# Swapping side chains on a minibinder against FtsE

A phenylalanine stands out from a helix of the target, offering its ring to a binder between a valine and a glutamine-rich loop. The target is the cell division ATP-binding protein FtsE from the Bacteroidota/Chlorobiota group, and its partner is a 69-residue minibinder. All structures and outcomes here are computed predictions, untested by experiment.

Target sequence: MSLRTGDFCYLLGPTGSGKSSILKLFYRAVKPTKGEVKLHGETIQTLPNRKTPYIRRQIGVVFQDFQLLQDRNVFENIAFALRVTDTPSSKIEGRVKHLLDLVGLSHKKKESVHVLSGGEQQRISIARALANAPDVLLADEPTGNLDPGASTTIMELLHQINREQNVTTLMVTHDHSLVKRYPGKRLELKDGTLYDPSITPTQRLSSI

Starting binder: MKLEIYEKDDKLIIRIKNYELDVFKNEDGNLEGRIYKIKDGKKYYQGKFIYNDEDAVLKHIFLFIFEFQ

Co-folded model of the target and the binder:
């Protein structure tokens, strides 16, 4: 079973931290087509071999803990994602304004991230993840640090973006109540294998 | 694309393309990441991240990789 364009999928993991599951997904999804990854001067990732061609995908990531530039304002946090991908400087302001409107924070463009609520910080993280028009939005426990009210608004925003922007979305969560409340395809991760508990336990997702 | 991760001067250094992330324990005892743009052998400060723990650093390294695909 693979993600289709415009799907909203939940990945239900057995661990509350989600860190092991998300690392496995990222490792499979971002396996480089060439080059090497070095840790402490040692290569930990060799070039992908001929067995599985990796199709390069632009992926936006939403983290549970937001991962915002702490000494930069709202505008600058989103603009940074565009600068990293060499977006022409003449296009950055317009794109950031559009993204802030999409997440309902146009009025806080110049605010320091420190004065924002967790829900507002997560809206900025979502805007940043969307900045480069990704093929896939990967959300790792995006409501895990939020109160119930903020969690509801973030879930509604993610589904709105999925429908209106046609962005394929994979949400990693351990919260089955969110999955029941908000429609989407349900996948489980068991012993490193993805399966759809509503169809067949033996069905395996080979890659994302 | 090349990704390099190594230690120097009690910092974890992550380099990808023309960017460098320096991760270290700051004076407040928090894990801090400073990101720089590299141009003509010089580092130009872009901003900083504060991490709750080492797992947040690992997740952020993966974000760094995604942004450079």
């Amino acid at each position: 079973m693979s993600l289709r364009t415009g799907d909203f999928c939940y990945l239900l993991g057995p661990t509350g931290s989600g860190k092991s599951s998300i690392l496995k997904l990222f490792y499979r999804a971002v396996k480089p087509t060439k080059g090497e990854v070095k840790l402490h001067g040692e290569t930990i990732q060799t070039l992908p071999n001929r067995k599985t061609p990796y199709i390069r995908r632009q992926i936006g990531v939403v983290f549970q803990d937001f991962q915002l530039l702490q000494d930069r304002n709202v505008f600058e946090n989103i603009a940074f994602a565009l600068r990293v991908t060499d977006t022409p400087s003449s296009k950055i302001e317009g794109r950031v304004k559009h993204l802030l409107d999409l997440v309902g924070l146009s009025h806080k463009k110049k605010e320091s991230v420190h004065v924002l609520s967790g829900g507002e910080q997560q809206r900025i993280s979502i805007a940043r993840a969307l900045a480069n028009a990704p093929d896939v939005l990967l959300a790792d426990e995006p409501t895990g640090n939020l109160d119930p009210g903020a969690s509801t608004t973030i879930m509604e925003l993610l589904h709105q973006i999925n429908r209106e922007q046609n962005v394929t979305t994979l949400m990693v969560t351990h919260d089955h109540s969110l999955v029941k409340r908000y429609p989407g395809k349900r996948l489980e991760l068991k012993d490193g294998t993805l399966y759809d508990p509503s169809i067949t336990p033996t069905q395996r997702l080979s890659s994302i | 694309m090349k990704l390099e991760i190594y230690e120097k001067d009690d910092k974890l250094i992550i380099r990808i393309k023309n960017y460098e992330l320096d991760v270290f324990k700051n004076e407040d005892g928090n894990l801090e990441g400073r990101i720089y743009k590299i141009k003509d052998g010089k580092k130009y400060y872009q901003g900083k991240f504060i991490y709750n723990d080492e797992d947040a650093v690992l997740k952020h390294i993966f974000l760094f990789i995604f942004e450079f695909q």

At the start, the binder's fifth strand follows the target loop from Q67 to R72. Binder Y19, I35 and Q46 gather around that phenylalanine, target F80, while the binder's helix crosses a largely hydrophobic surface. Each round applies its swaps to the running best.

## Round 1: F68M

Here's the takeaway for F68M: predicted binding deteriorates sharply. Binder F68, at the end of the helix, rests against target V84. With methionine there, the binder cannot be placed reliably, so there are no new contacts to read. A flexible chain may be a poor substitute for the broad, rigid ring. The starting design stays.

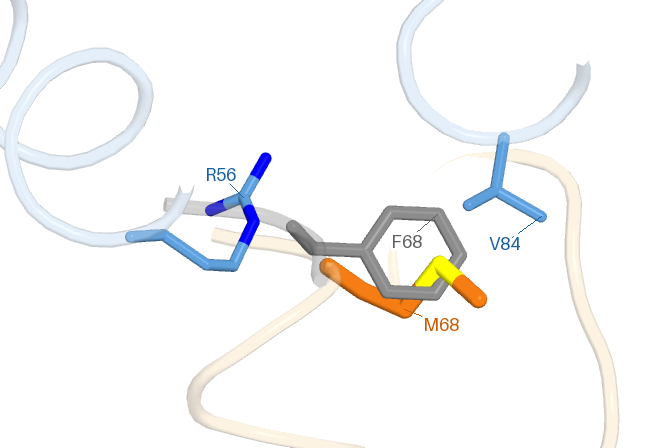
F68M, with the old side chain in gray, the new one in orange, and target R56 and V84 in blue. Each close-up shows one of several predicted models, with close polar atoms joined by dashes; some don't hold up in repeat predictions, and the text doesn't count them.

## Round 2: E67M

For the E67M variant, modelled binding shows a large gain over the running best. The glutamate on the binder's helix only grazes target A81, V84 and T85, whereas methionine settles against target F80, V84 and R128. This mostly nonpolar patch probably suits an uncharged chain better than a carboxylate, which is costly to strip of water.

The binder also shifts. Its first strand loses contacts with target V37, L39 and H40, and its helix gains contacts with target L23, A29 and V30. E67M is carried forward.

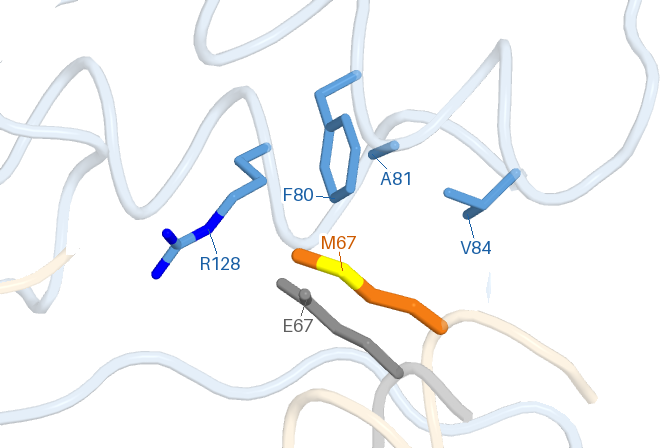
E67M beside target F80, A81, V84 and R128.

## Round 3: Q46E + L58M + F66A

Carrying Q46E + L58M + F66A, the modelled complex appears less stable than the running best. On the fifth strand, binder E46 keeps the glutamine's contacts and adds a salt bridge to target R83. On the helix, M58 has a looser hold on target L23 than leucine has. Alanine gives up the F66 ring's contacts with target F26, A29, V30 and V61, and scarcely reaches target I59. Emptying that pocket is a plausible cost, though this round cannot separate the swaps. None is kept.

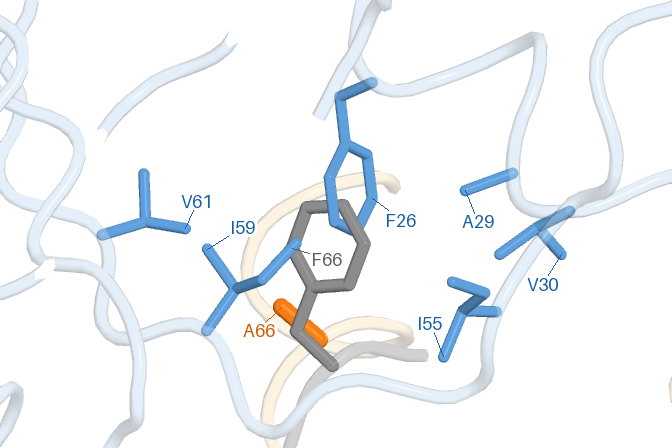
F66A among target F26, A29, V30, I55, I59 and V61.

## Round 4: E7K + I65Y + F66A

The takeaway for E7K + I65Y + F66A is that predicted binding holds about steady. E7K, on the first strand, removes a marginal contact with target H40. On the helix, I65Y trades contact with target V30 for a light brush against target A29 and I55, and A66 again largely vacates its pocket.

Binder F62 moves from target L23, Y27 and V30 to target I22, V61 and L138. That rearrangement may compensate for the missing ring. The running best is unchanged.

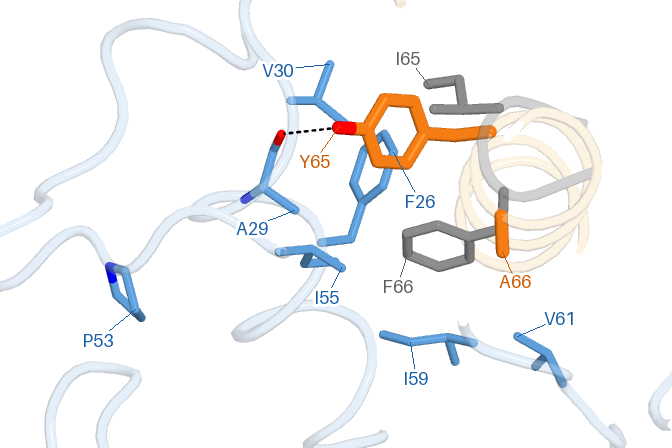
F66A and I65Y near target F26, A29, V30, I55, I59 and V61.

## Round 5: E7K + Q46E + F49Y

When binding is computed for E7K + Q46E + F49Y, the result is a gain over the running best. Binder K7 has no lasting target contact, and Y49 lies along target Q67, L68 and L69 just as phenylalanine does. Binder E46 keeps its backbone hydrogen bond to target R72 and its contact with target F80, and pairs its charge with target R83. Binder M67 also picks up target A81.

The salt bridge is an appealing explanation, but the gain belongs to the combination. All three swaps are carried forward.

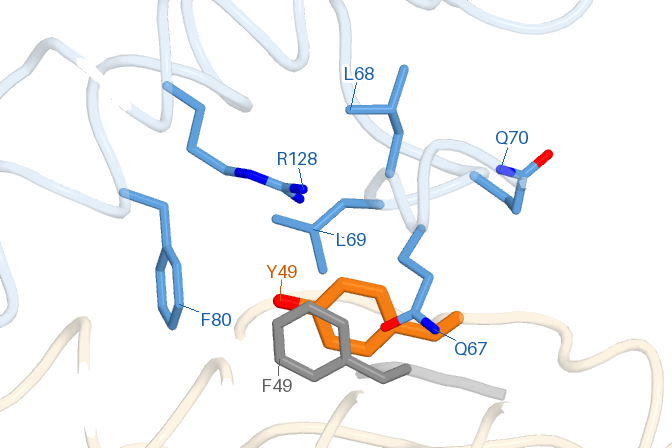
F49Y with target Q67, L68, L69, Q70, F80 and R128.

## Round 6: Y19E + F62V + I65V + M67F

With Y19E + F62V + I65V + M67F, the predicted complex appears far less stable than the running best. No dependable arrangement emerges, leaving only the old contacts as clues. Y19E puts a charge on the third strand where a ring covers target F80 and V84. F62V shrinks a helix side chain spanning target L23, F26, Y27 and V30, and I65V trims another beside target V30. M67F puts a rigid ring in methionine's place. Any of these could contribute, and all are dropped.

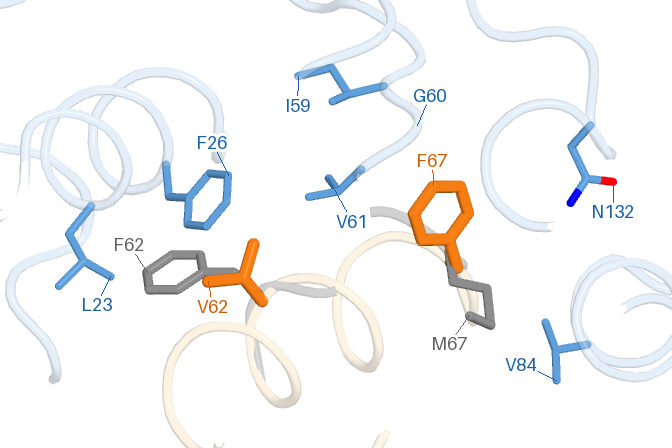
M67F and F62V laid onto the earlier design's pose, near target L23, F26, I59, V61, V84 and N132.

## Round 7: F66A

Here's the takeaway for F66A alone: computed binding weakens. The binder's ring fills the hollow lined by target F26, A29, V30, I59 and V61, while a methyl group only skims the last two. New contacts from the fifth strand to target Q70 and R72 do not make up the difference. This points to a need for hydrophobic bulk here, a need the companion swaps in round 4 apparently offset. F66 stays.

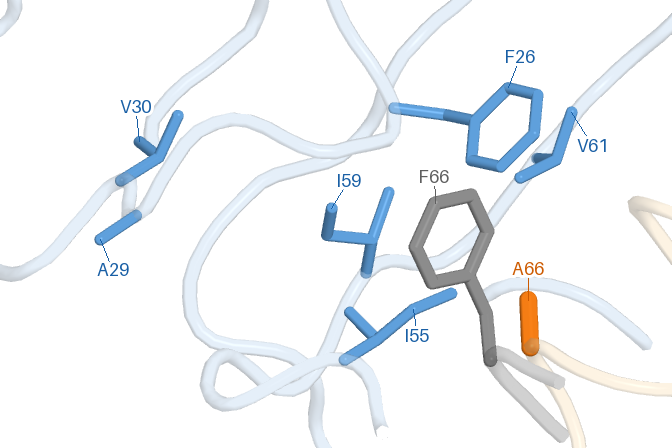
F66A facing target F26, A29, V30, I55, I59 and V61.

## Round 8: I5F + I50S + M67F

Predicted binding for I5F + I50S + M67F shows a large loss relative to the running best. Binder F5 reaches target V37 from the first strand, but the small S50 on the fifth nearly lets go of target Q70. Binder F67 meets target V84 and T85, losing methionine's contacts with target F80, A81 and R128. The ring may be too wide to follow methionine's path, although the other swaps could share the cost. The set is discarded.

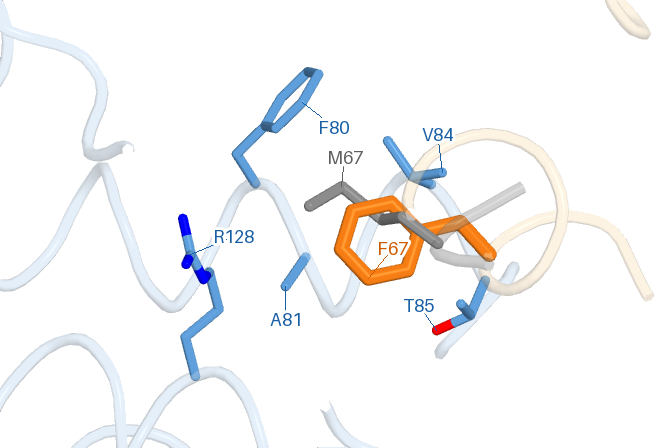
M67F beside target F80, A81, V84, T85 and R128.

## Round 9: L58M

Carrying L58M, the computed complex appears less stable than the running best. Leucine on the binder's helix sits against target L23, and methionine makes only glancing contact there. Farther along, binder M67 loses target R128. In this version of the helix, compact, branched leucine seems to seat better than a more flexible chain. The swap is not adopted in this round.

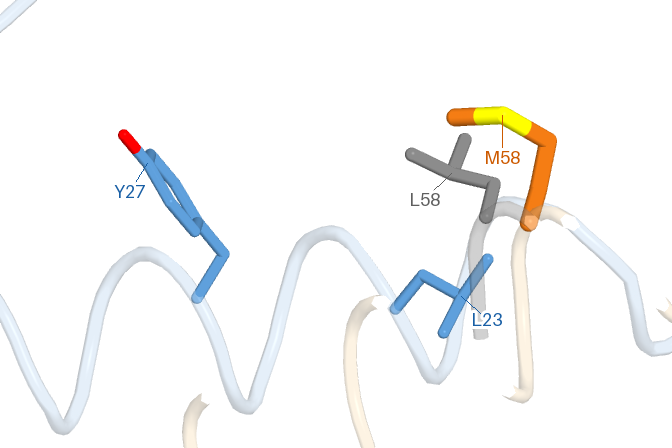
L58M next to target L23 and Y27.

## Round 10: K7P + K17L + F68P

The takeaway for K7P + K17L + F68P is a steep fall in predicted binding. The variant finds no trustworthy position on the target. In the running best, binder K17 reaches from a loop to hydrogen-bond with the backbone of target V84 and form a salt bridge with target D86. A leucine side chain can do neither. F68P removes the ring beside target V84, and prolines, lacking a backbone NH, could disturb both the helix and the first strand. The causes cannot be separated, and nothing is kept.

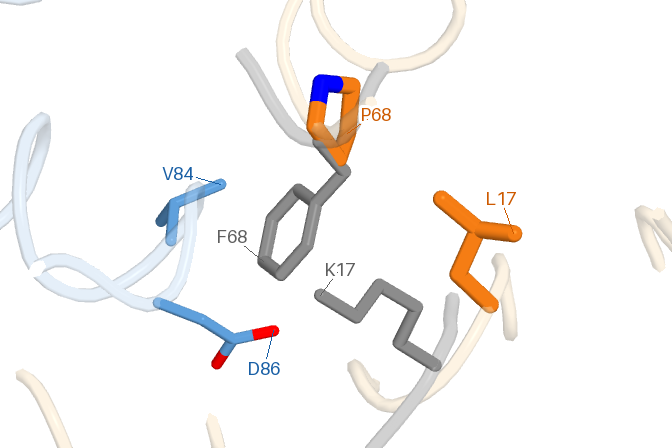
K17L and F68P near target V84 and D86.

## Round 11: K59A

For K59A, the binding prediction is a large loss relative to the running best. The lysine on the binder's helix lies against target F63 and forms a salt bridge with target D140. Alanine still touches target F63 and adds target L23, but the charge pair is gone, and binder F66 loses target A29. Lysine's combination of long reach and positive charge probably suits this spot, where a ring and an acid lie close together. K59 stays.

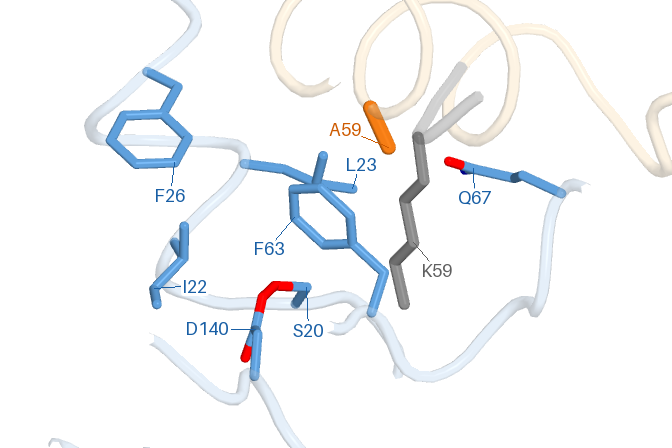
K59A among target I22, L23, F26, F63, Q67 and D140.

## Round 12: Y6F + L58M + H60N + F64L

Carrying Y6F + L58M + H60N + F64L, the modelled complex appears more stable than the running best. Binder position 6, on the first strand, has no persistent target contact either way. On the helix, N60 keeps histidine's contact with target Q67 and adds a hydrogen bond, a natural pairing between amides. Binder L64 edges toward target F80, and binder L63 gains target R128.

Binder M58 leaves target L23 and only brushes target Y27. Since L58M alone is unfavorable, its companions presumably outweigh or alter its effect. All four swaps are carried forward.

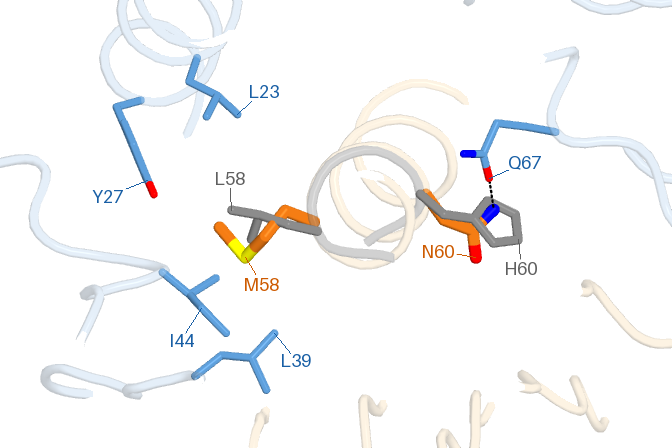
L58M and H60N with target L23, Y27, L39, I44 and Q67.

## Round 13: I5M + N60Y + M67F

Here's the takeaway for I5M + N60Y + M67F: expected binding deteriorates greatly. Binder M5 gains contact with target V37 and I44, but the bulky Y60 loses the hydrogen bond to target Q67. Binder F67 retains target A81 and V84 while missing target F80 and R128, and binder L63 also loses R128. Larger rings seem to fit this face of the helix poorly, though neither is tested alone. The running best stands.

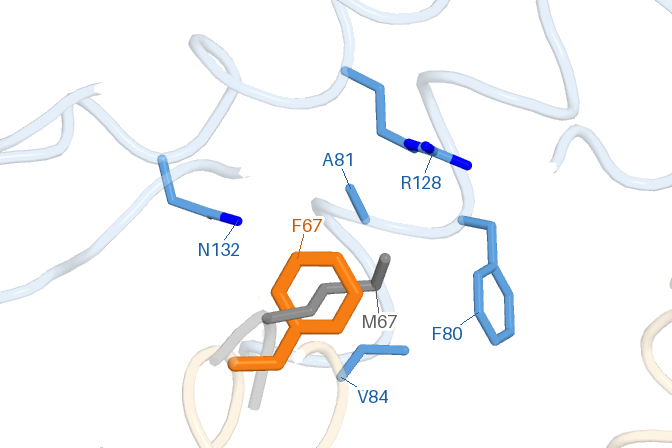
M67F near target F80, A81, V84, R128 and N132.

## Round 14: K48E + Y49I + D55S

Binding is modelled for K48E + Y49I + D55S, and the result is a large loss relative to the running best. The variant's placement is too uncertain to yield contacts. Before the swaps, binder K48 hydrogen-bonds through its backbone to target Q70 and D71 and lies against D71, which a glutamate might repel. Y49I removes the ring along target Q67, L68 and L69. D55S takes away the helix's charged partner for target K19. Each is a possible cause, and none is kept.

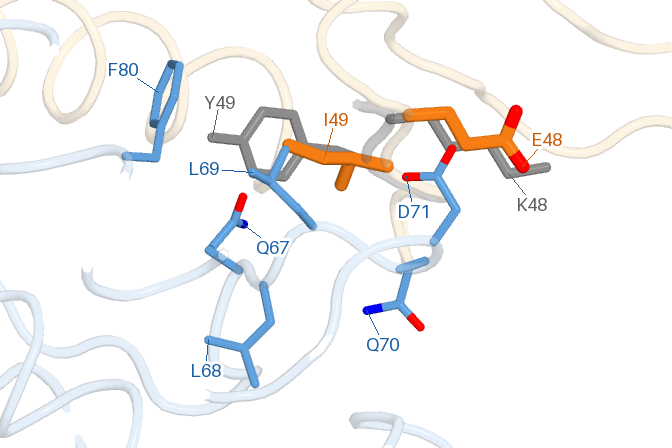
Y49I and K48E laid onto the earlier design's pose, beside target Q67, L68, L69, Q70, D71 and F80.

## Round 15: M1S + M67V + Q69V

With M1S + M67V + Q69V, the predicted complex appears less stable than the running best. The binder's first residue remains peripheral, while its last loses a hydrogen bond to the backbone of target I55. The binder shifts, and V67 meets target V61 instead of the patch around target F80. Binder F68 gains target F80, but binder K59 loses its salt bridge and N60 its snug fit against target Q67. Valine may be too short to replace M67, though it is not isolated here. These swaps are dropped.

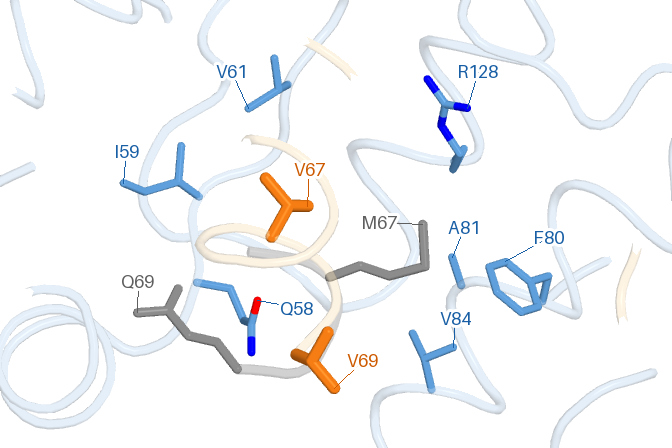
M67V and Q69V among target Q58, I59, V61, F80, V84 and R128.

## Round 16: E4Y + E46Y + Y49F

The takeaway for E4Y + E46Y + Y49F is that predicted binding is roughly unchanged. Binder position 4, on the first strand, makes no sustained target contact, and F49 keeps the tyrosine's neighbors. Binder Y46 spreads over target L69, F80 and R83 and hydrogen-bonds to R83. Binder L64 closes on target F80, while the salt bridge from binder K59 to target D140 disappears. Gains and losses may cancel, or lysine may contribute more than that bridge alone. The running best stays.

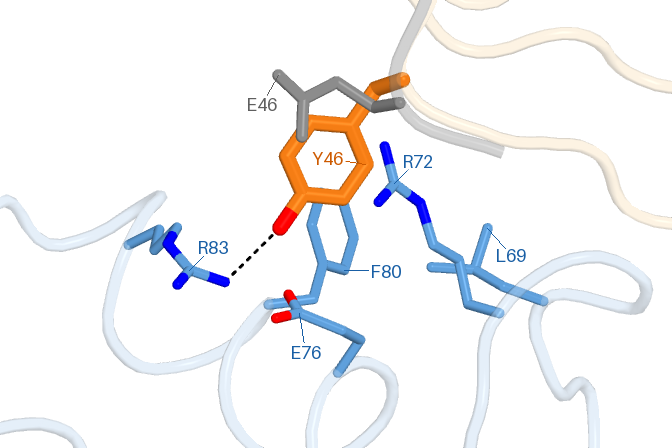
E46Y with target L69, R72, E76, F80 and R83.

## The design with Y6F + E7K + Q46E + F49Y + L58M + H60N + F64L + E67M

The overall best is the round 12 design, which also carries the swaps from rounds 2 and 5. It is predicted to bind far better than the start, with a confidently modelled interface.

Final binder: MKLEIFKKDDKLIIRIKNYELDVFKNEDGNLEGRIYKIKDGKKYYEGKYIYNDEDAVMKNIFLLIFMFQ

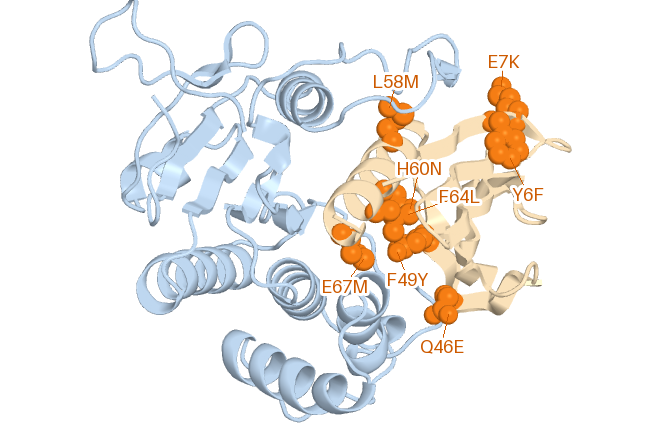
The whole final complex, with the target in pale blue, the binder in pale orange, and side chains that differ from the start as orange spheres.

## What FtsE wants from a binder

The predictions favor a helix with well-fitted hydrophobic side chains, and single swaps give the firmest evidence. They support methionine at binder position 67 against target F80, V84 and R128, phenylalanine at 68 beside target V84, and phenylalanine at 66 in the pocket around target F26 and V61. They also support lysine at 59, near target F63 and D140.

Combined swaps give more tentative guidance. The favored design has a fifth strand hydrogen-bonded to the target's Q67 to R72 loop, aromatic rings at binder positions 19, 49 and 62, and a small amide at 60 facing target Q67. Position 46 accommodates glutamate or tyrosine, either of which can engage target R83.

The predictions argue against glutamate at binder position 67, methionine at 68, and alanine at 59 or, without compensation, at 66. Phenylalanine or valine at 67, proline at 68, and an acid at 19 or 48 appear only in losing combinations, so they are probably best avoided too.